Client: The target is Immunity protein 22, from Flavobacteriales.

Target sequence: MNPPQQLLKNLFWNFNQDKFSSQQDFENELVNYNELISKGKENVDLSEIILNCPKIVVQYSYWNEEEDDDIERDFLVEANNASNFTTGELLFKIHNEVCESLANDDHIFFEGLELWKEDHPDFSGVPFCFLLQGS

Starting binder: MSKEAKELIKKGRELYEEVIAENPDKALEIYMKFRLFKYNVRSKGEEEYPKIFEKFVKQMDKVKQ

Co-folded model of the target and the binder:
């Protein structure tokens, strides 16, 4: 059995921030955030193509007081060019989808993406990943 | 979420907790399979619950191998 593939493990981000109105504004803050964190730093190339697919399903989770449990949510992300994602585009779209759900959560730090080797139960033929969230 | 869904998730969690405690070297895989189990319970109808649980049990048995 092949191990799951993890992406963007050396990229740092905190989802406890408002939505960004543009990808450029998000990318500026992402670069600034990574420059402020000193460990293992190399230049972050947000224009690098990280996924060669037109869309991907992402699952994240947040704590729900009423359910006394973490609630999983899955969402489809579509690349602007219908072909591939840069690092900046992918994380921008993930941030704007998850930031409101994570505003009151304690696992708000981006820790990478886990590419899953099995199809998503509801999106056959579409790559599927888990958002890795830390505290 | 329905009472039936909550009870099934509780049953699955009991199995999950046992398997992850005994197999810490596979903790991430076990956790992600449990998350998919919860997603399936919440997104499917009660008629699917026996199949969902049976699949999860088989997945947990495979991890032990």
């Amino acid at each position: 059995m092949n191990p799951p593939q993890q992406l963007l493990k050396n990229l740092f981000w905190n989802f406890n921030q408002d939505k960004f109105s543009s990808q450029q504004d998000f990318e500026n803050e992402l670069v600034n955030y990574n420059e402020l964190i000193s460990k293992g730093k190399e230049n972050v190339d947000l224009s690098e193509i990280i996924l060669n697919c037109p869309k991907i399903v992402v699952q994240y989770s947040y704590w729900n007081e009423e359910e006394d449990d973490d609630i999983e949510r899955d969402f489809l992300v579509e690349a602007n060019n219908a072909s591939n994602f840069t690092t900046g585009e992918l994380l921008f779209k993930i941030h704007n989808e998850v930031c409101e759900s994570l505003a009151n959560d304690d696992h708000i730090f981006f820790e990478g993406l886990e590419l899953w080797k099995e199809d998503h139960p509801d999106f056959s033929g579409v790559p599927f990943c888990f958002l890795l969230q830390g505290s | 979420m329905s009472k039936e869904a909550k009870e099934l998730i509780k049953k699955g969690r009991e199995l999950y907790e046992e398997v992850i405690a005994e197999n810490p070297d596979k903790a991430l895989e076990i956790y992600m399979k449990f998350r998919l189990f919860k997603y399936n319970v919440r997104s499917k109808g009660e008629e699917e619950y026996p199949k969902i649980f049976e699949k999860f049990v088989k997945q947990m048995d495979k991890v032990k191998q």

Consultant: All structures and effects on binding here are computational predictions, not measurements.

Client: What does R13H+Q59L do to the binder?

Consultant: Predicted binding is sharply reduced. Binder R13, on helix 1, forms a salt bridge with target D69, while binder Q59, on helix 3, only grazes target E118. The candidate has no reliably modelled pose. Losing the charge pair is a plausible cause, though the two mutations are not separated.

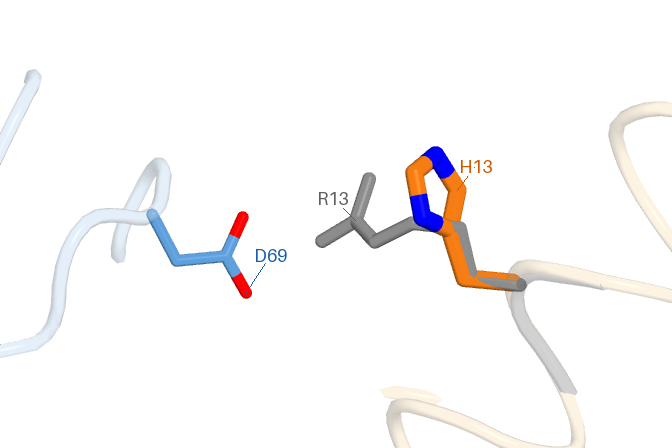
R13H near target D69, with the old side chain gray, the new one orange and the target blue. The close-ups each come from a single predicted structure, whose polar contacts are dashed; the text counts only contacts that most of the models share.

Client: And S43T?

Consultant: Predicted binding is essentially unchanged. Serine and threonine both just brush target D122 from helix 2, so the extra methyl group appears to add little. The starting design remains the incumbent.

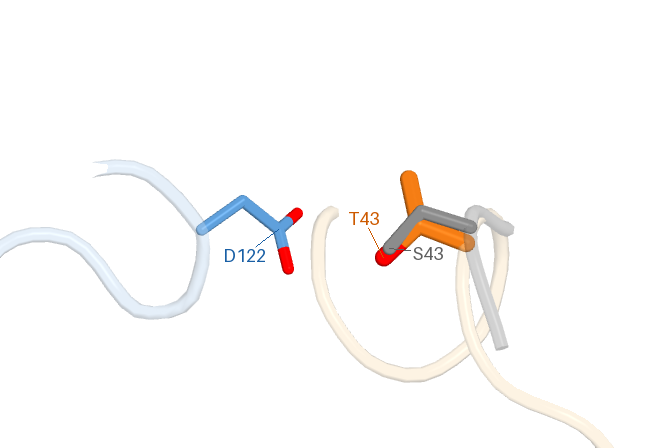
S43T beside target D122.

Client: How about R42L+S43D?

Consultant: This is a far poorer predicted binder, with no dependable placement. On helix 2, R42 forms salt bridges with target D69 and E72, hydrogen-bonds to the backbone of D70 and rests against I71. Leucine cannot supply those polar bonds, and aspartate adds negative charge near target D122. Either could hurt on such an acidic surface.

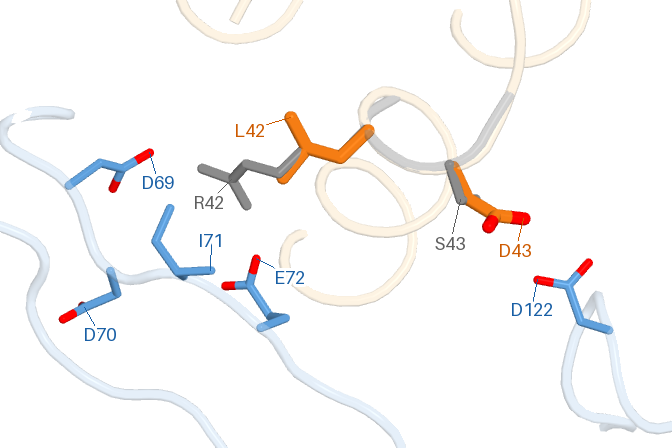
R42L+S43D with target D69, D70, I71, E72 and D122.

Client: What happens with K6R+I9S+E29D?

Consultant: Predicted binding stays about level, so the incumbent stands. On helix 1, arginine keeps lysine's salt bridge to target E67, while serine gives up a faint contact with target D69. On helix 2, residue 29 skims target W116 in either form. Binder R35 also settles against target Q59, without evident benefit.

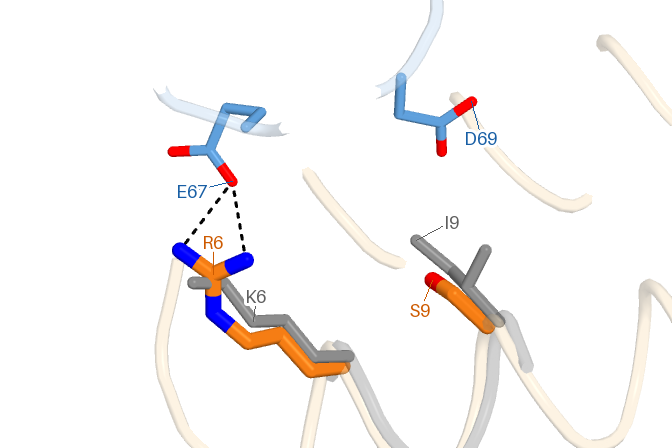
K6R+I9S near target E67 and D69.

Client: And I9K+K33D+L36N?

Consultant: It is predicted to weaken binding greatly, and no trustworthy pose emerges. In the incumbent, K33 lies against target W116, and L36, a turn along helix 2, meets target W116, F128 and F130. Short polar side chains probably suit this aromatic patch badly, although a contribution from I9K cannot be excluded.

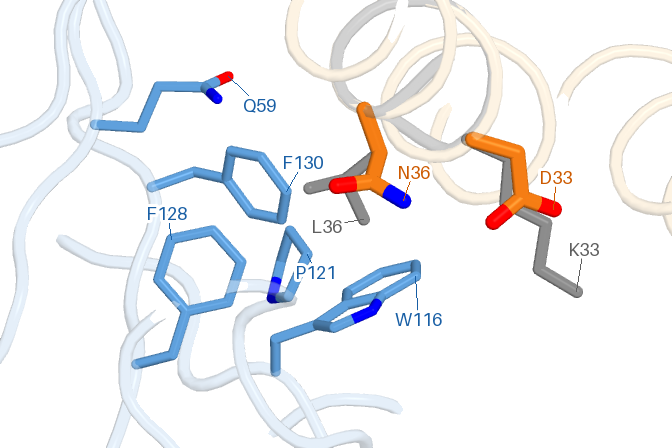
K33D+L36N with target W116, F128 and F130.

Client: What about R13H+M32V+R35H?

Consultant: Predicted binding falls steeply, leaving the placement uncertain. Several contacts are at stake: R13 pairs with target D69, M32 covers target W116 and F130, and R35 hydrogen-bonds to target Q59 while leaning on E72. Each replacement has less reach, but no single one can be blamed.

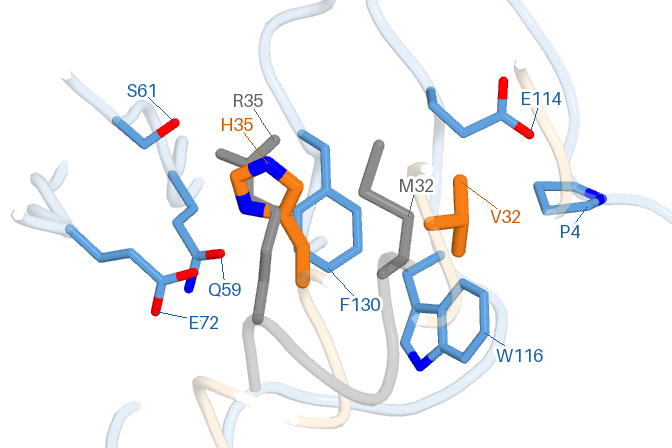
M32V+R35H with target Q59, E72, W116 and F130.

Client: What does M32L do?

Consultant: It improves predicted binding and becomes the incumbent. Leucine retains methionine's contacts with target W116 and F130 and adds E114. It is similarly hydrophobic but less flexible, so it may fill this site beside helix 2 more snugly.

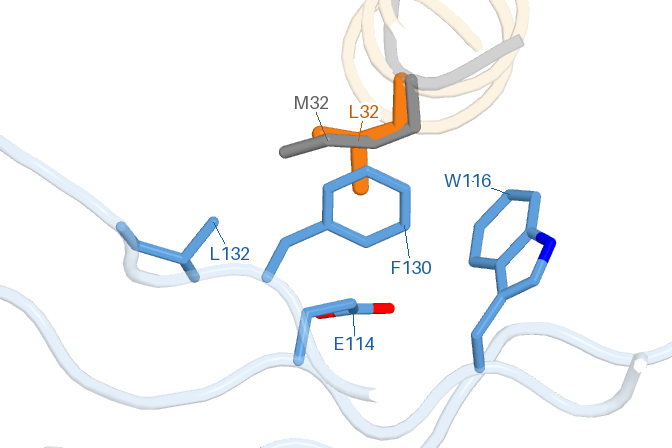
M32L among target E114, W116, F130 and L132.

Client: And R35T?

Consultant: The candidate is a much poorer predicted binder, without a credible pose. Threonine is probably too short to reproduce arginine's hydrogen bond to target Q59 and its contact with E72, and it is less comfortable in a helix.

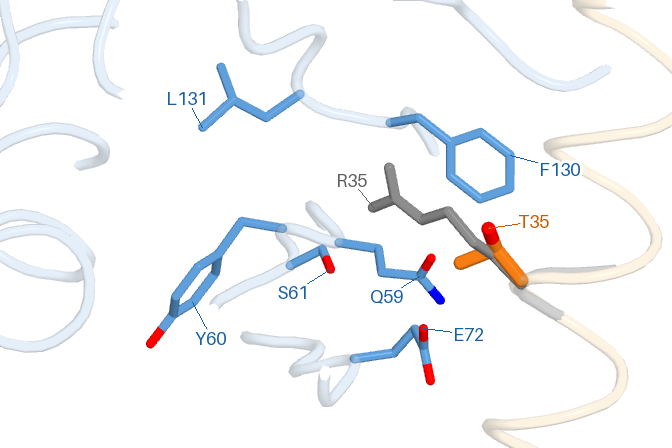
R35T near target Q59, E72 and F130.

Client: How does R35E fare?

Consultant: Predicted binding is again greatly reduced, and the pose is unresolved. Glutamate is longer than threonine and suits helices, but it lacks arginine's hydrogen-bond donors and brings negative charge toward target E72. Both results suggest that this site favors arginine's reach and positively charged tip.

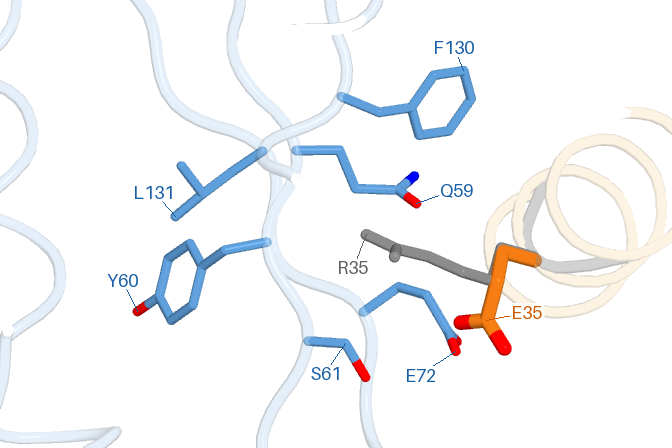
R35E near target Q59, E72 and F130.

Client: What about K26Q+L32F+R35G?

Consultant: That is predicted to weaken binding severely, with no reliable placement. K26 sits in a loop without lasting target contact. Glycine removes the R35 side chain altogether, which could suffice given the single mutations there. Phenylalanine might crowd target W116 and F130, but its own effect is unknown.

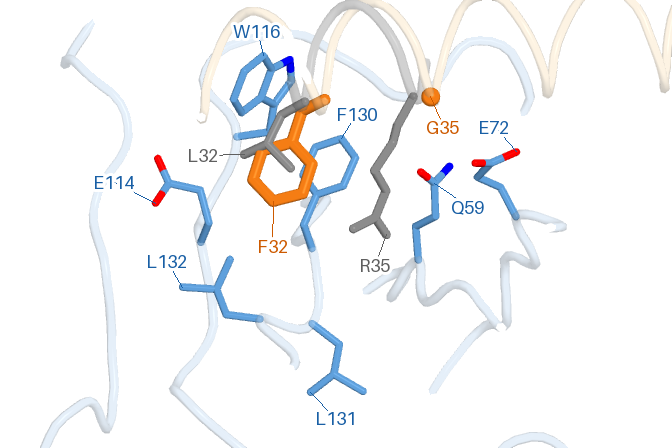
L32F+R35G with target Q59, E72, W116 and F130.

Client: And L32V alone?

Consultant: Predicted binding drops far below the incumbent's, and no convincing pose remains. Valine is hydrophobic too, but shorter and branched next to the backbone. Since methionine and leucine both reach target W116 and F130, this position seems to need length and helix compatibility as well as a greasy surface.

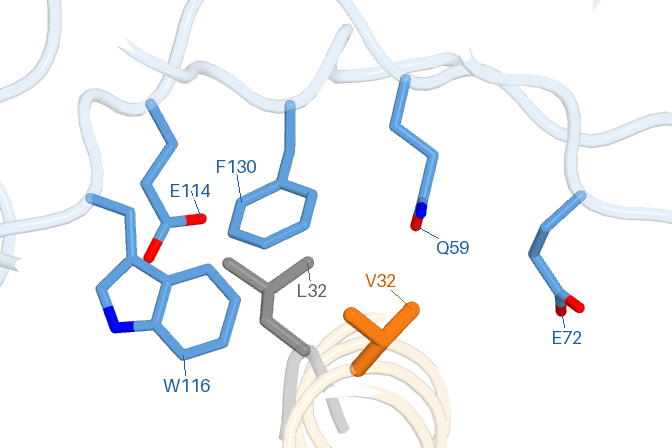
L32V near target E114, W116 and F130.

Client: What comes of I30T+K33Y?

Consultant: It is a better predicted binder, and both mutations carry forward. Y33 keeps the contact with target W116 and adds packing and a hydrogen bond with K117. Binder E29 also gains a salt bridge to target K117. An aromatic ring plausibly suits this spot better than a positive charge near another lysine. Residue 30, also on helix 2, has no stable target contact in either form, so tyrosine is the likelier contributor, though it is not isolated.

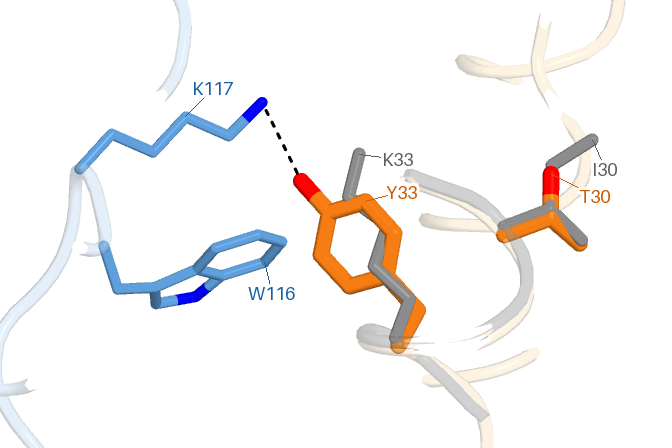
I30T+K33Y with target W116 and K117.

Client: How about L28I+E29L+N40H?

Consultant: Predicted binding is heavily reduced by these helix 2 mutations. L29 trades the salt bridge with target K117 for contacts with target M1, P4 and W116. Residue 28 loses its glancing contacts with target Q6, E114 and L132, while residue 40 stays against target P121. Binder Y33 picks up target M1, and binder Y39 leaves P121. The new nonpolar contacts may fail to repay the lost charge pair, but the mutations' separate effects are unknown.

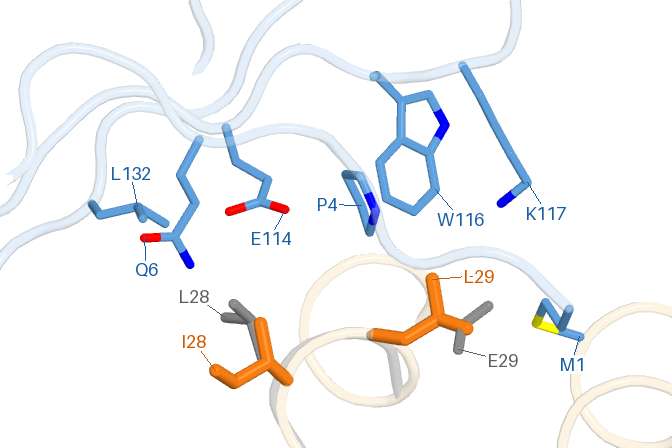
L28I+E29L with target M1, P4, W116 and K117.

Client: And L36I+Y39H?

Consultant: This candidate is a poorer predicted binder. I36 meets the same target residues as leucine: W116, F128 and F130. Further along helix 2, H39 keeps target D74 and gains E72, but loses tyrosine's contacts with H120 and P121 and its hydrogen bond to D122. That points toward the smaller ring, although isoleucine's branching could matter too.

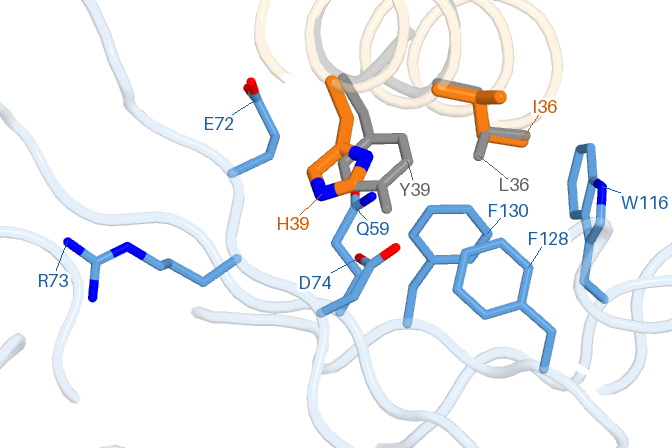
L36I+Y39H with target E72, D74, W116, F128 and F130.

Client: What does K3E+N40I+K44R do?

Consultant: It is predicted to strengthen binding and becomes the incumbent. Residue 3, on helix 1, makes no persistent target contact either way. I40 lies on target P121 as asparagine does, and R44 preserves the loop's salt bridge to target D122. Binder L36 gains target P121 but loses W116 and F130, and binder Y39 loses P121. Isoleucine may suit the nonpolar proline ring better, but the contacts do not clearly explain the gain.

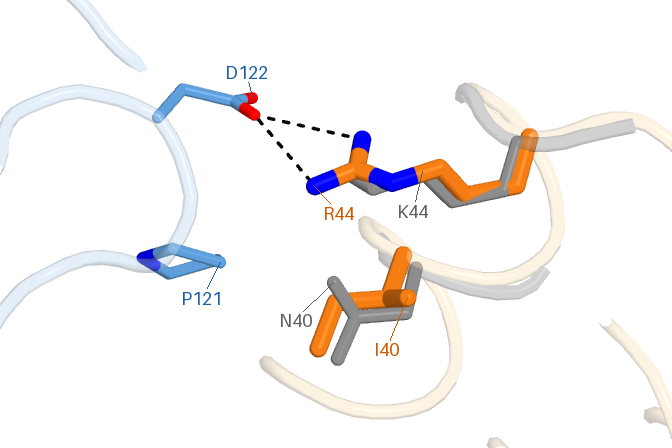
N40I+K44R beside target P121 and D122.

Client: And M1S+E48Q+K64R?

Consultant: Predicted binding is about the same, and the incumbent stays. Binder residue 1 loses a marginal contact with target E67, while residues 48 and 64, on helix 3, hold no regular contact before or after. Binder K6 gains packing against target E67, and binder Y33 loses a hydrogen bond that it makes to target E118 in the incumbent.

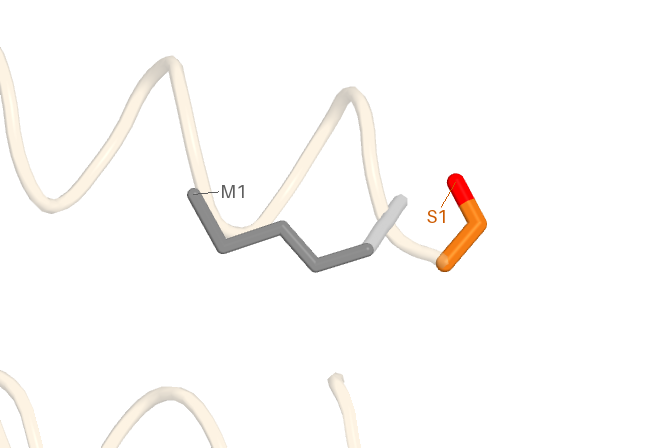
M1S, with no target residue close enough to be drawn.

Client: Which design is best overall?

Consultant: The one carrying K3E+I30T+M32L+K33Y+N40I+K44R. It is a far better predicted binder than the start, with a confidently modelled interface.

Final binder: MSEEAKELIKKGRELYEEVIAENPDKALETYLYFRLFKYIVRSRGEEEYPKIFEKFVKQMDKVKQ

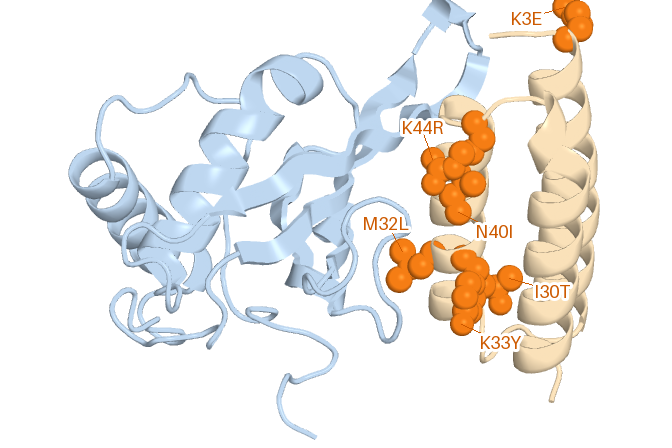
The final complex, with the target pale blue, the binder pale orange and side chains that differ from the start as orange spheres.

Client: So what does this target want from a binder?

Consultant: The predictions favor an interface carried mainly by helix 2, with positive side chains facing the acidic residues. Binder K38 and R42 pair with target D69 and E72, supported by binder R13 at D69 and binder R44 at D122. Position 35 favors arginine, which hydrogen-bonds to target Q59.

Alongside those charges, they favor well-fitted nonpolar packing: leucine at 32 against target W116 and F130, leucine at 36 against F128 and P121, and isoleucine at 40 against P121. Binder tyrosines 33 and 39 combine packing with hydrogen bonds, and binder E29 complements target K117.

The clearest things to avoid are valine at 32 and threonine or glutamate at 35, since single mutations show those losses. Combined mutations also argue, less firmly, against removing the salt bridges at 13, 29 and 42, putting short polar residues at 33 and 36, or shrinking the ring at 39.